Minibinder mutants against a bacterial DUF2314 domain-containing protein

The binder covers a surface of the DUF2314 protein formed by strands, loops and a helix, where aromatic rings lie among polar and charged groups. It has 91 residues and meets this surface mainly through helices 1 and 2.

Target sequence: MRLATFERDYWQIDSGEELSRQHPDTFWVPPLDQRRGLKRGDAAKLLFHIEAYENDGSVGVRSERMWVLVAERVGDTYIGILDNQPACLERSDRVYLCFGAEVPFRAEHVLDIGHPPPEYVAWQLGQPPDRVWPRDYWRDSAEAEPGAAPDTAM

Starting binder sequence: SKFDPKLVEFLRGRAWVVYNLAFEYELAKDDEKALKKFIKSVRENFIIFAEESGDKEVLEMIKNMSDEDFLEVFLMILEEYLKKLEAEEKQ

Here is the predicted structure of the unmutated complex.
């Protein structure tokens, strides 16, 4: 499953592991075992970098720390549900990143871990996501359909 | 309280979100421009929550509240939730 990139999505998430390595005295992340052990209903805090239009029409990058609720795990990649509306973006049908959007992330991105009340988790995860992140079906579907492409080693 | 019980109950059910935004409030509280931006952003979040839940009455209350009243109920719920977390920490 691919992660978000500025080129394709106009936003991305930063590596908490890399930030901690670069700023060891002031930046701390949870232990790797905890970041790898997230379950459905756990919360993860992520650092978003978002391309947004400035008042003068130029494109700037805004950073926001936002929580997601873990909905799913596919291999080493989590799908979280974005738990607030980004302050630097207007909600519209043309903007993917919004409250209720699916966000792919990995253990390296997790800045903090939370455990929201069960009733809130049930409400948020009981709704269809407002945006659906594409699963990496291209790699998994390289196998031939009838009359199609060469063999893939499995 | 001075707030409609339906509004209070709606915000209590989302106290986790109120708690998440407490850091941004602390950054903004002493700067009038920053506080106005904070209130606008948080109100937009709760408008979306009310829309997603289908609660039209609460939606209208949130849309029509003054900034002062919205901030007051926000801080009331934050204080309640912080006290709940302190009580749970002792268990």
């Amino acid at each position: 499953m691919r992660l978000a990139t500025f080129e394709r999505d106009y936003w991305q998430i930063d590596s908490g592991e890399e930030l901690s390595r670069q700023h060891p005295d002031t930046f701390w992340v949870p232990p790797l075992d905890q970041r790898r052990g997230l379950k459905r209903g756990d919360a993860a805090k992520l650092l978003f970098h978002i391309e947004a239009y400035e008042n003068d029409g130029s494109v700037g990058v805004r950073s926001e720390r936002m929580w997601v609720l873990v909905a799913e795990r596919v291999g080493d990649t989590y799908i979280g549900i974005l738990d607030n509306q980004p302050a630097c973006l207007e909600r519209s049908d043309r903007v993917y990143l919004c409250f209720g959007a699916e966000v792919p992330f990995r253990a390296e991105h997790v800045l903090d871990i939370g455990h929201p009340p069960p009733e809130y988790v049930a409400w948020q995860l009981g709704q269809p996501p407002d945006r659906v992140w594409p699963r990496d079906y291209w790699r998994d579907s390289a196998e031939a359909e009838p009359g199609a492409a060469p063999d893939t080693a499995m | 309280s001075k707030f409609d019980p339906k509004l209070v109950e709606f915000l209590r059910g989302r106290a986790w979100v109120v708690y998440n935004l407490a850091f941004e409030y602390e950054l903004a509280k002493d700067d009038e421009k920053a506080l106005k931006k904070f209130i606008k952003s948080v109100r937009e979040n709760f408008i979306i929550f009310a829309e997603e839940s289908g609660d039209k009455e609460v939606l209208e209350m949130i849309k029509n509240m003054s900034d002062e009243d919205f901030l007051e109920v926000f801080l009331m719920i934050l204080e309640e939730y912080l006290k709940k977390l302190e009580a749970e920490e002792k268990q």

All structures and outcomes here are predictions, with no measured affinities behind them. Each mutant is made from and compared with the running best, initially the starting binder. Residues belong to the binder unless marked as the target's.

1. Q: Is p.Arg14Leu with p.Trp16Met and p.Glu44Trp predicted to be a stronger binder, a weaker binder, or no change? A: Far weaker, with no reliable placement on the target. In the running best, Trp16 on helix 1 hydrogen-bonds to target Asp83 and nestles among target Trp67, Pro116, Pro117 and Tyr120. Arg14 also meets target Tyr120, while Glu44 makes little contact. Losing the broad tryptophan ring is the likeliest cause, though it is not tested alone.

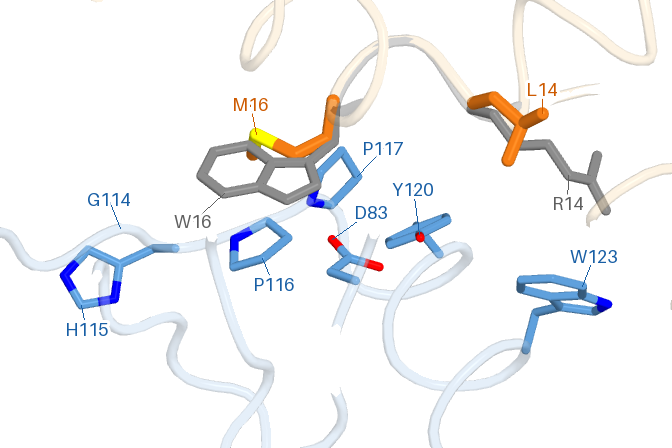
The p.Trp16Met and p.Arg14Leu sites on the earlier pose, with old side chains gray, new ones orange, and target residues including Asp83 and Tyr120 blue. Dashes in these pictures mark polar contacts in a single prediction; the text counts only contacts that most of the models share.

2. Q: Is the p.Glu24Tyr mutant predicted to bind worse than the running best? A: No, better, and it becomes the running best. Glu24 on helix 1 has no lasting partner, whereas tyrosine hydrogen-bonds to the backbone of target Arg65. Its longer, rigid side chain probably brings a polar group within reach of that strand.

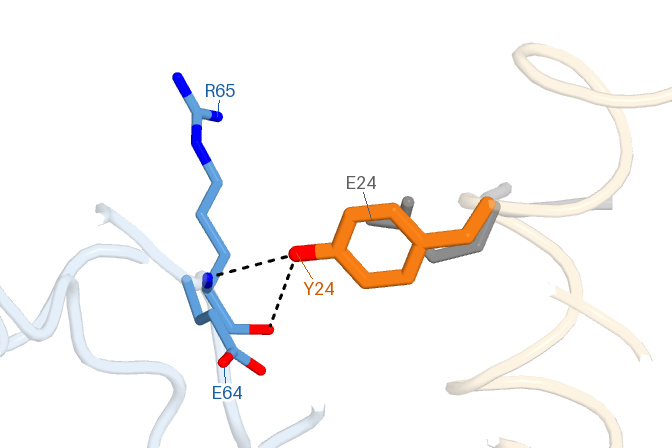
The p.Glu24Tyr site with target Glu64 and Arg65.

3. Q: Do p.Val17Ala, p.Asn20Ile and p.Tyr81Arg give better predicted affinity? A: No, far poorer, and the binding arrangement becomes uncertain. Beforehand, Val17 rests against target Tyr120, Asn20 hydrogen-bonds to target Trp67, and Tyr81 on helix 4 grazes target Pro117. Alanine offers less surface and isoleucine's side chain cannot hydrogen-bond, so either helix 1 mutation could be responsible.

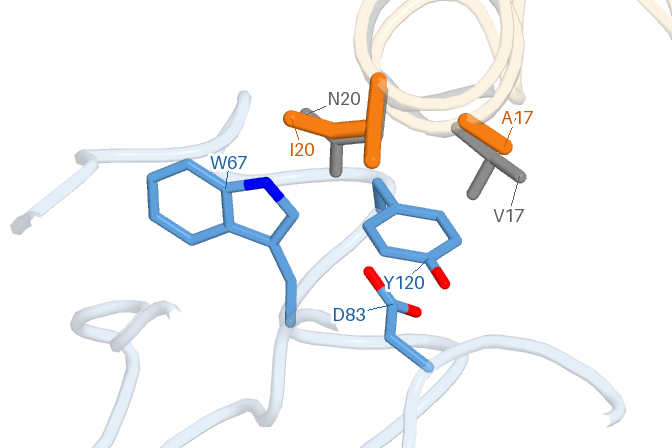
The p.Asn20Ile and p.Val17Ala sites on the earlier pose, with target Trp67, Asp83 and Tyr120.

4. Q: Where does prediction sort p.Val17Ile: stronger, weaker, or unchanged? A: Far weaker, with no dependable model of the complex. Isoleucine adds just one carbon to the valine lying against target Tyr120. The spot may tolerate extra branched bulk poorly, but no new contacts are available to confirm this.

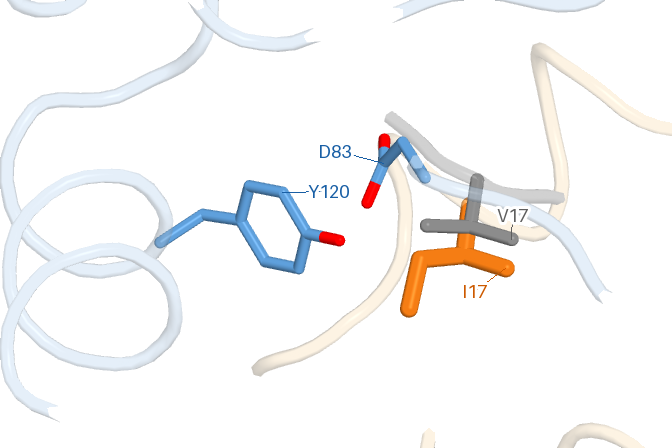
The p.Val17Ile site with target Asp83 and Tyr120.

5. Q: Is the mutant carrying p.Leu21Thr, p.Ile48Glu and p.Phe49Tyr expected to bind worse? A: Yes, far worse, and its position is unresolved. In the running best, Leu21 skims target Asn84, while Ile48 and Phe49 on helix 2 press against target Phe99. A charge at position 48 may suit that ring poorly, though the three effects cannot be separated.

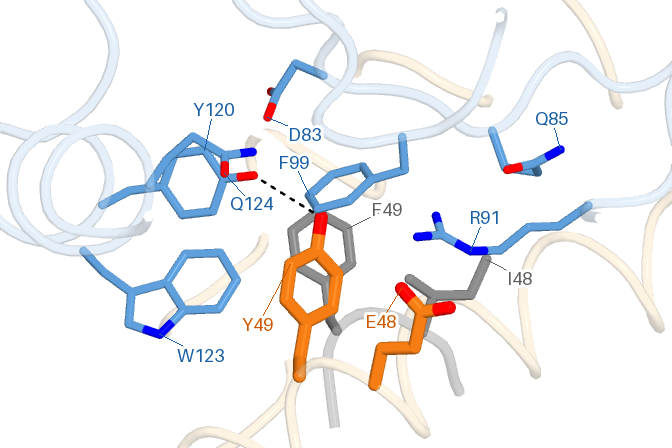
The p.Phe49Tyr and p.Ile48Glu sites with target Gln85, Arg91, Phe99 and Trp123.

6. Q: Do p.Asn20Tyr and p.Asn45His improve computed affinity? A: No, it is far poorer, and no convincing complex emerges. Asn20 ordinarily hydrogen-bonds to target Trp67, and Asn45 on helix 2 to the backbone of target Gln85. Bulkier rings may be unable to reproduce these close polar contacts.

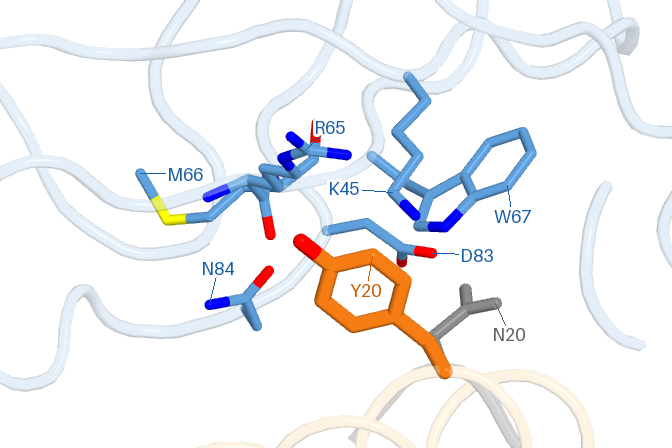
The p.Asn20Tyr site on the earlier pose, with target Trp67, Asp83 and Asn84.

7. Q: Does p.Phe23Glu with p.Phe70Ile make predicted binding stronger, weaker, or no different? A: Far stronger, and both mutations carry forward. Phe23 on helix 1 has no regular partner, but glutamate forms a salt bridge with target Lys45 and lies against target Arg65. Tyr24 also gains a hydrogen bond to target Glu64. Position 70 on helix 4 makes no lasting target contact either way, so charge pairing is the likelier explanation, although neither mutation is isolated.

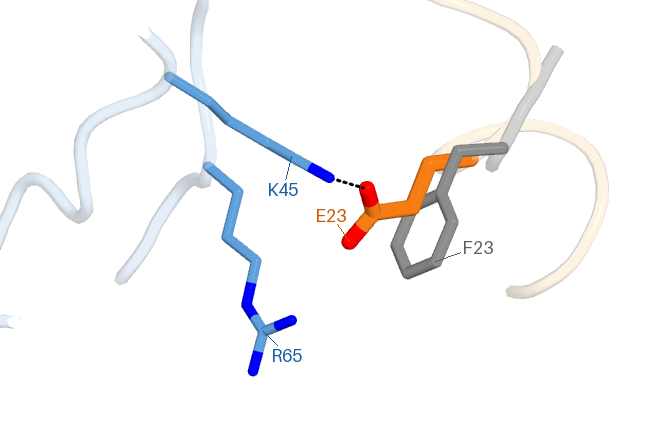
The p.Phe23Glu site with target Lys45 and Arg65.

8. Q: Is modelled binding worse with p.Leu21Gln and p.Ser41Gln? A: Yes, far worse. Leu21 on helix 1 sits against target Asn84, which glutamine only brushes. Position 41 on helix 2 gains firmer contact with target Ala87, but Glu44 and Glu52 lose their packing against target Gln85 and Phe99, respectively. The losses apparently outweigh the gain.

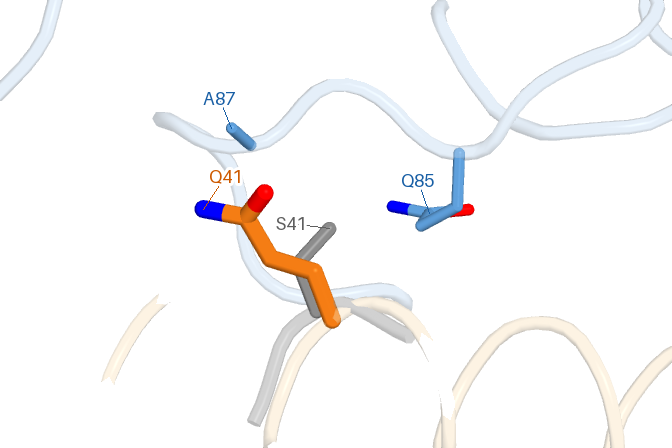
The p.Ser41Gln site with target Gln85 and Ala87.

9. Q: Do p.Arg14Leu, p.Val17Arg and p.Glu23Asp give better expected affinity? A: No, far poorer. Position 14 loses target Tyr120, while Arg17 keeps that contact and adds a salt bridge to target Asp83. The shorter Asp23 still pairs with target Lys45 but leaves target Arg65, and Asn45 loses its hydrogen bond to target Gln85. New polar contacts may come at the expense of the surrounding fit.

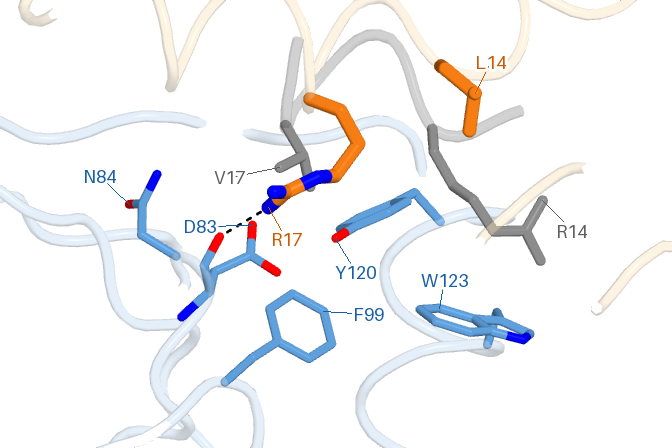
The p.Val17Arg and p.Arg14Leu sites with target Asp83 and Tyr120.

10. Q: Is p.Asn45Ser with p.Ile48Val modelled as stronger, weaker, or unchanged? A: Far weaker. Serine loses asparagine's hydrogen bond to the backbone of target Gln85. Valine keeps isoleucine's contacts with target Arg91 and Phe99, but not with target Gln85. Both replacements are shorter, which probably loosens helix 2 from this loop.

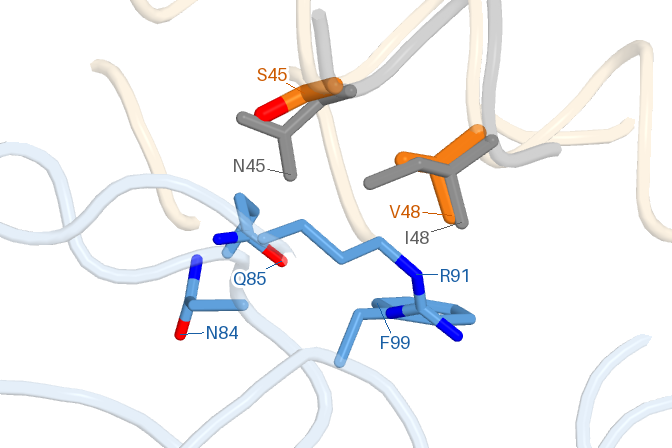
The p.Ile48Val and p.Asn45Ser sites with target Gln85, Arg91 and Phe99.

11. Q: Is the p.Glu52Leu mutant predicted to bind worse? A: Yes, it is worse. Glu52 on helix 2 forms a salt bridge with target Arg91, though it lies near the like-charged target Asp130. Leucine retains contact with target Phe99 and Trp123 and adds target Gln127, but this packing seemingly cannot replace a charge pair.

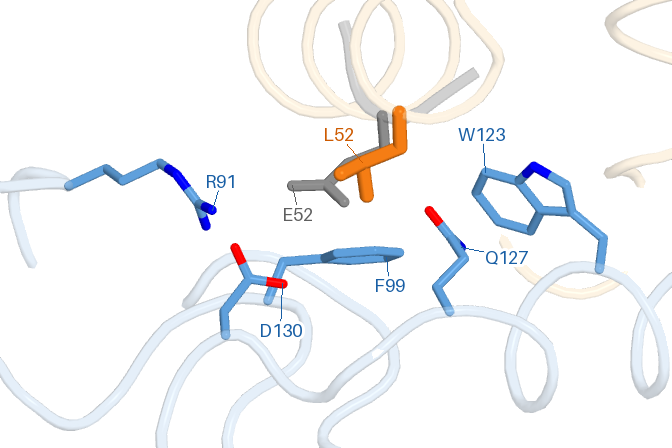
The p.Glu52Leu site with target Arg91, Trp123 and Asp130.

12. Q: Do p.Arg14Glu, p.Phe49Tyr and p.Glu52Arg give better predicted affinity? A: Yes, better, and all three join the running best. Arg52 trades glutamate's salt bridge with target Arg91 for one with target Asp130 and hydrogen-bonds to target Gln124, plausibly turning repulsion into attraction. Position 49 shifts from target Phe99 to target Trp123, and position 14 mostly withdraws from target Tyr120. This mutant alone cannot apportion the credit.

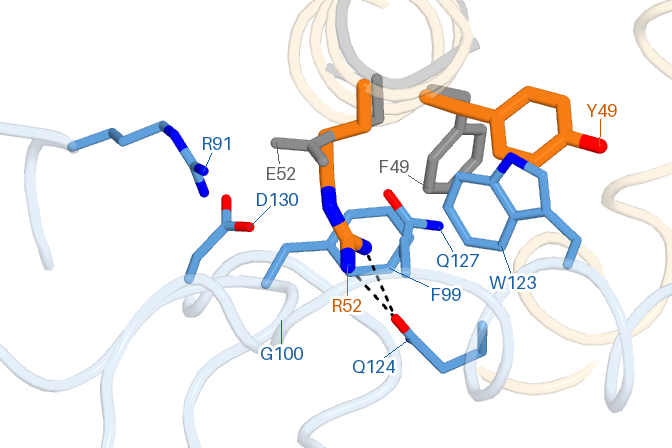
The p.Glu52Arg and p.Phe49Tyr sites with target Trp123, Gln124 and Asp130.

13. Q: Do p.Glu14Asn, p.Leu21Glu and p.Ile48Met leave computed binding stronger, weaker, or the same? A: Far weaker. Position 14 still only grazes target Tyr120, Glu21 largely loses leucine's contact with target Asn84, and Met48 keeps target Phe99 but gives up target Gln85 and Arg91. Poorer packing along these loops is a plausible cause.

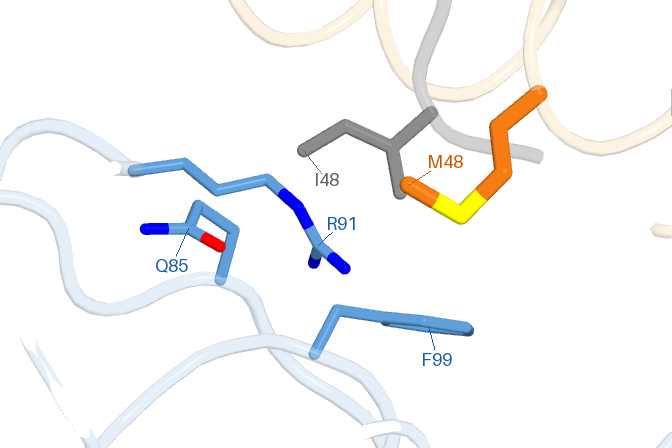
The p.Ile48Met site with target Gln85, Arg91 and Phe99.

14. Q: Is p.Arg52Lys with p.Leu82Lys expected to bind worse? A: No, it is about equivalent, and the running best stays. Lys52 preserves the salt bridge with target Asp130 and packing against target Trp123, without arginine's hydrogen bond to target Gln124. Position 82 on helix 4 has no consistent target partner before or after. Positive charge at position 52 may matter more than that hydrogen bond.

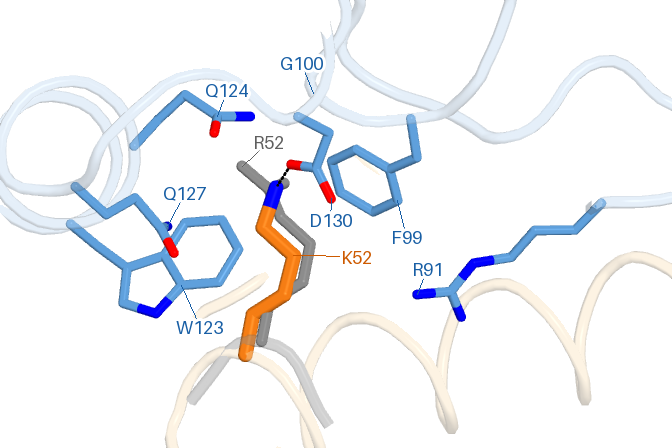
The p.Arg52Lys site with target Trp123, Gln124 and Asp130.

15. Q: Does p.Glu14Arg give better modelled affinity? A: No, poorer, so Glu14 stays. Arginine lies against target Tyr120 and Trp123, where glutamate makes hardly any contact. However, Trp16, Leu21 and Glu44 lose packing against target Asp83, Asn84 and Gln85, respectively. Despite gains elsewhere, arginine may unsettle the fit along that loop.

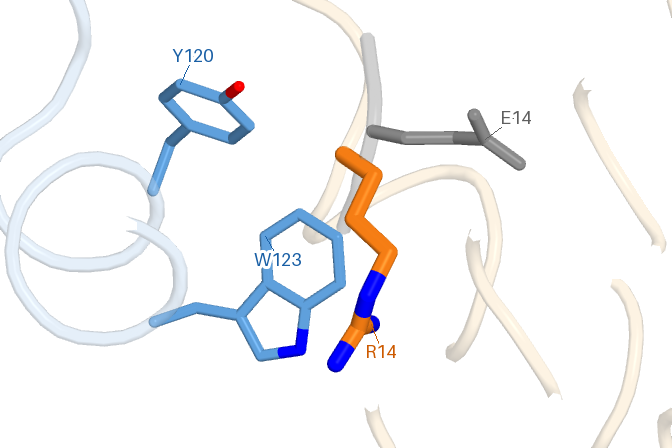
The p.Glu14Arg site with target Tyr120 and Trp123.

The overall best is mutant 12, carrying p.Arg14Glu, p.Phe23Glu, p.Glu24Tyr, p.Phe49Tyr, p.Glu52Arg and p.Phe70Ile. It is predicted to bind far better than the starting binder, with a confidently modelled interface.

Final binder sequence: SKFDPKLVEFLRGEAWVVYNLAEYYELAKDDEKALKKFIKSVRENFIIYAERSGDKEVLEMIKNMSDEDILEVFLMILEEYLKKLEAEEKQ

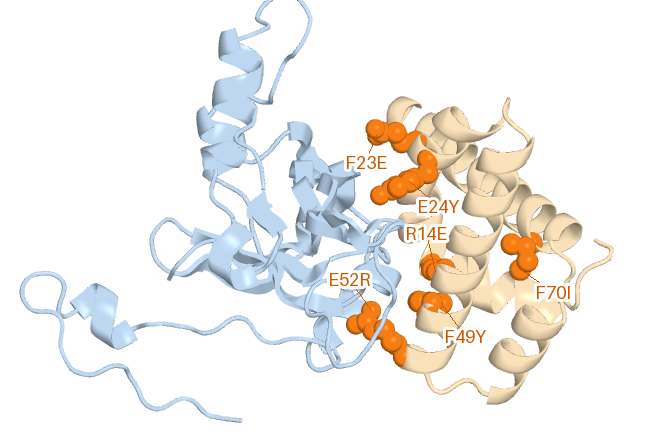
The whole final complex, with the target pale blue, the binder pale orange, and side chains that differ from the start as orange spheres.

On helix 1, the predictions favor Trp16 among the target's aromatic rings and prolines, compact Val17 against target Tyr120, small polar Asn20 beside target Trp67 and Asp83, and nonpolar Leu21 against target Asn84. They also favor acidic Glu23 facing target Lys45 and Arg65, and Tyr24 reaching target Glu64. On helix 2, the preferred design has Asn45 bonding to the backbone of target Gln85, branched Ile48 against target Phe99, aromatic Tyr49 against target Trp123, and a positive side chain at position 52 for target Asp130.

The predictions argue against isoleucine at 17, leucine at 52 and, in the final setting, arginine at 14. Replacing Trp16, Asn20, Leu21, Asn45 or Ile48 also looks risky, although that evidence comes only from combined mutations.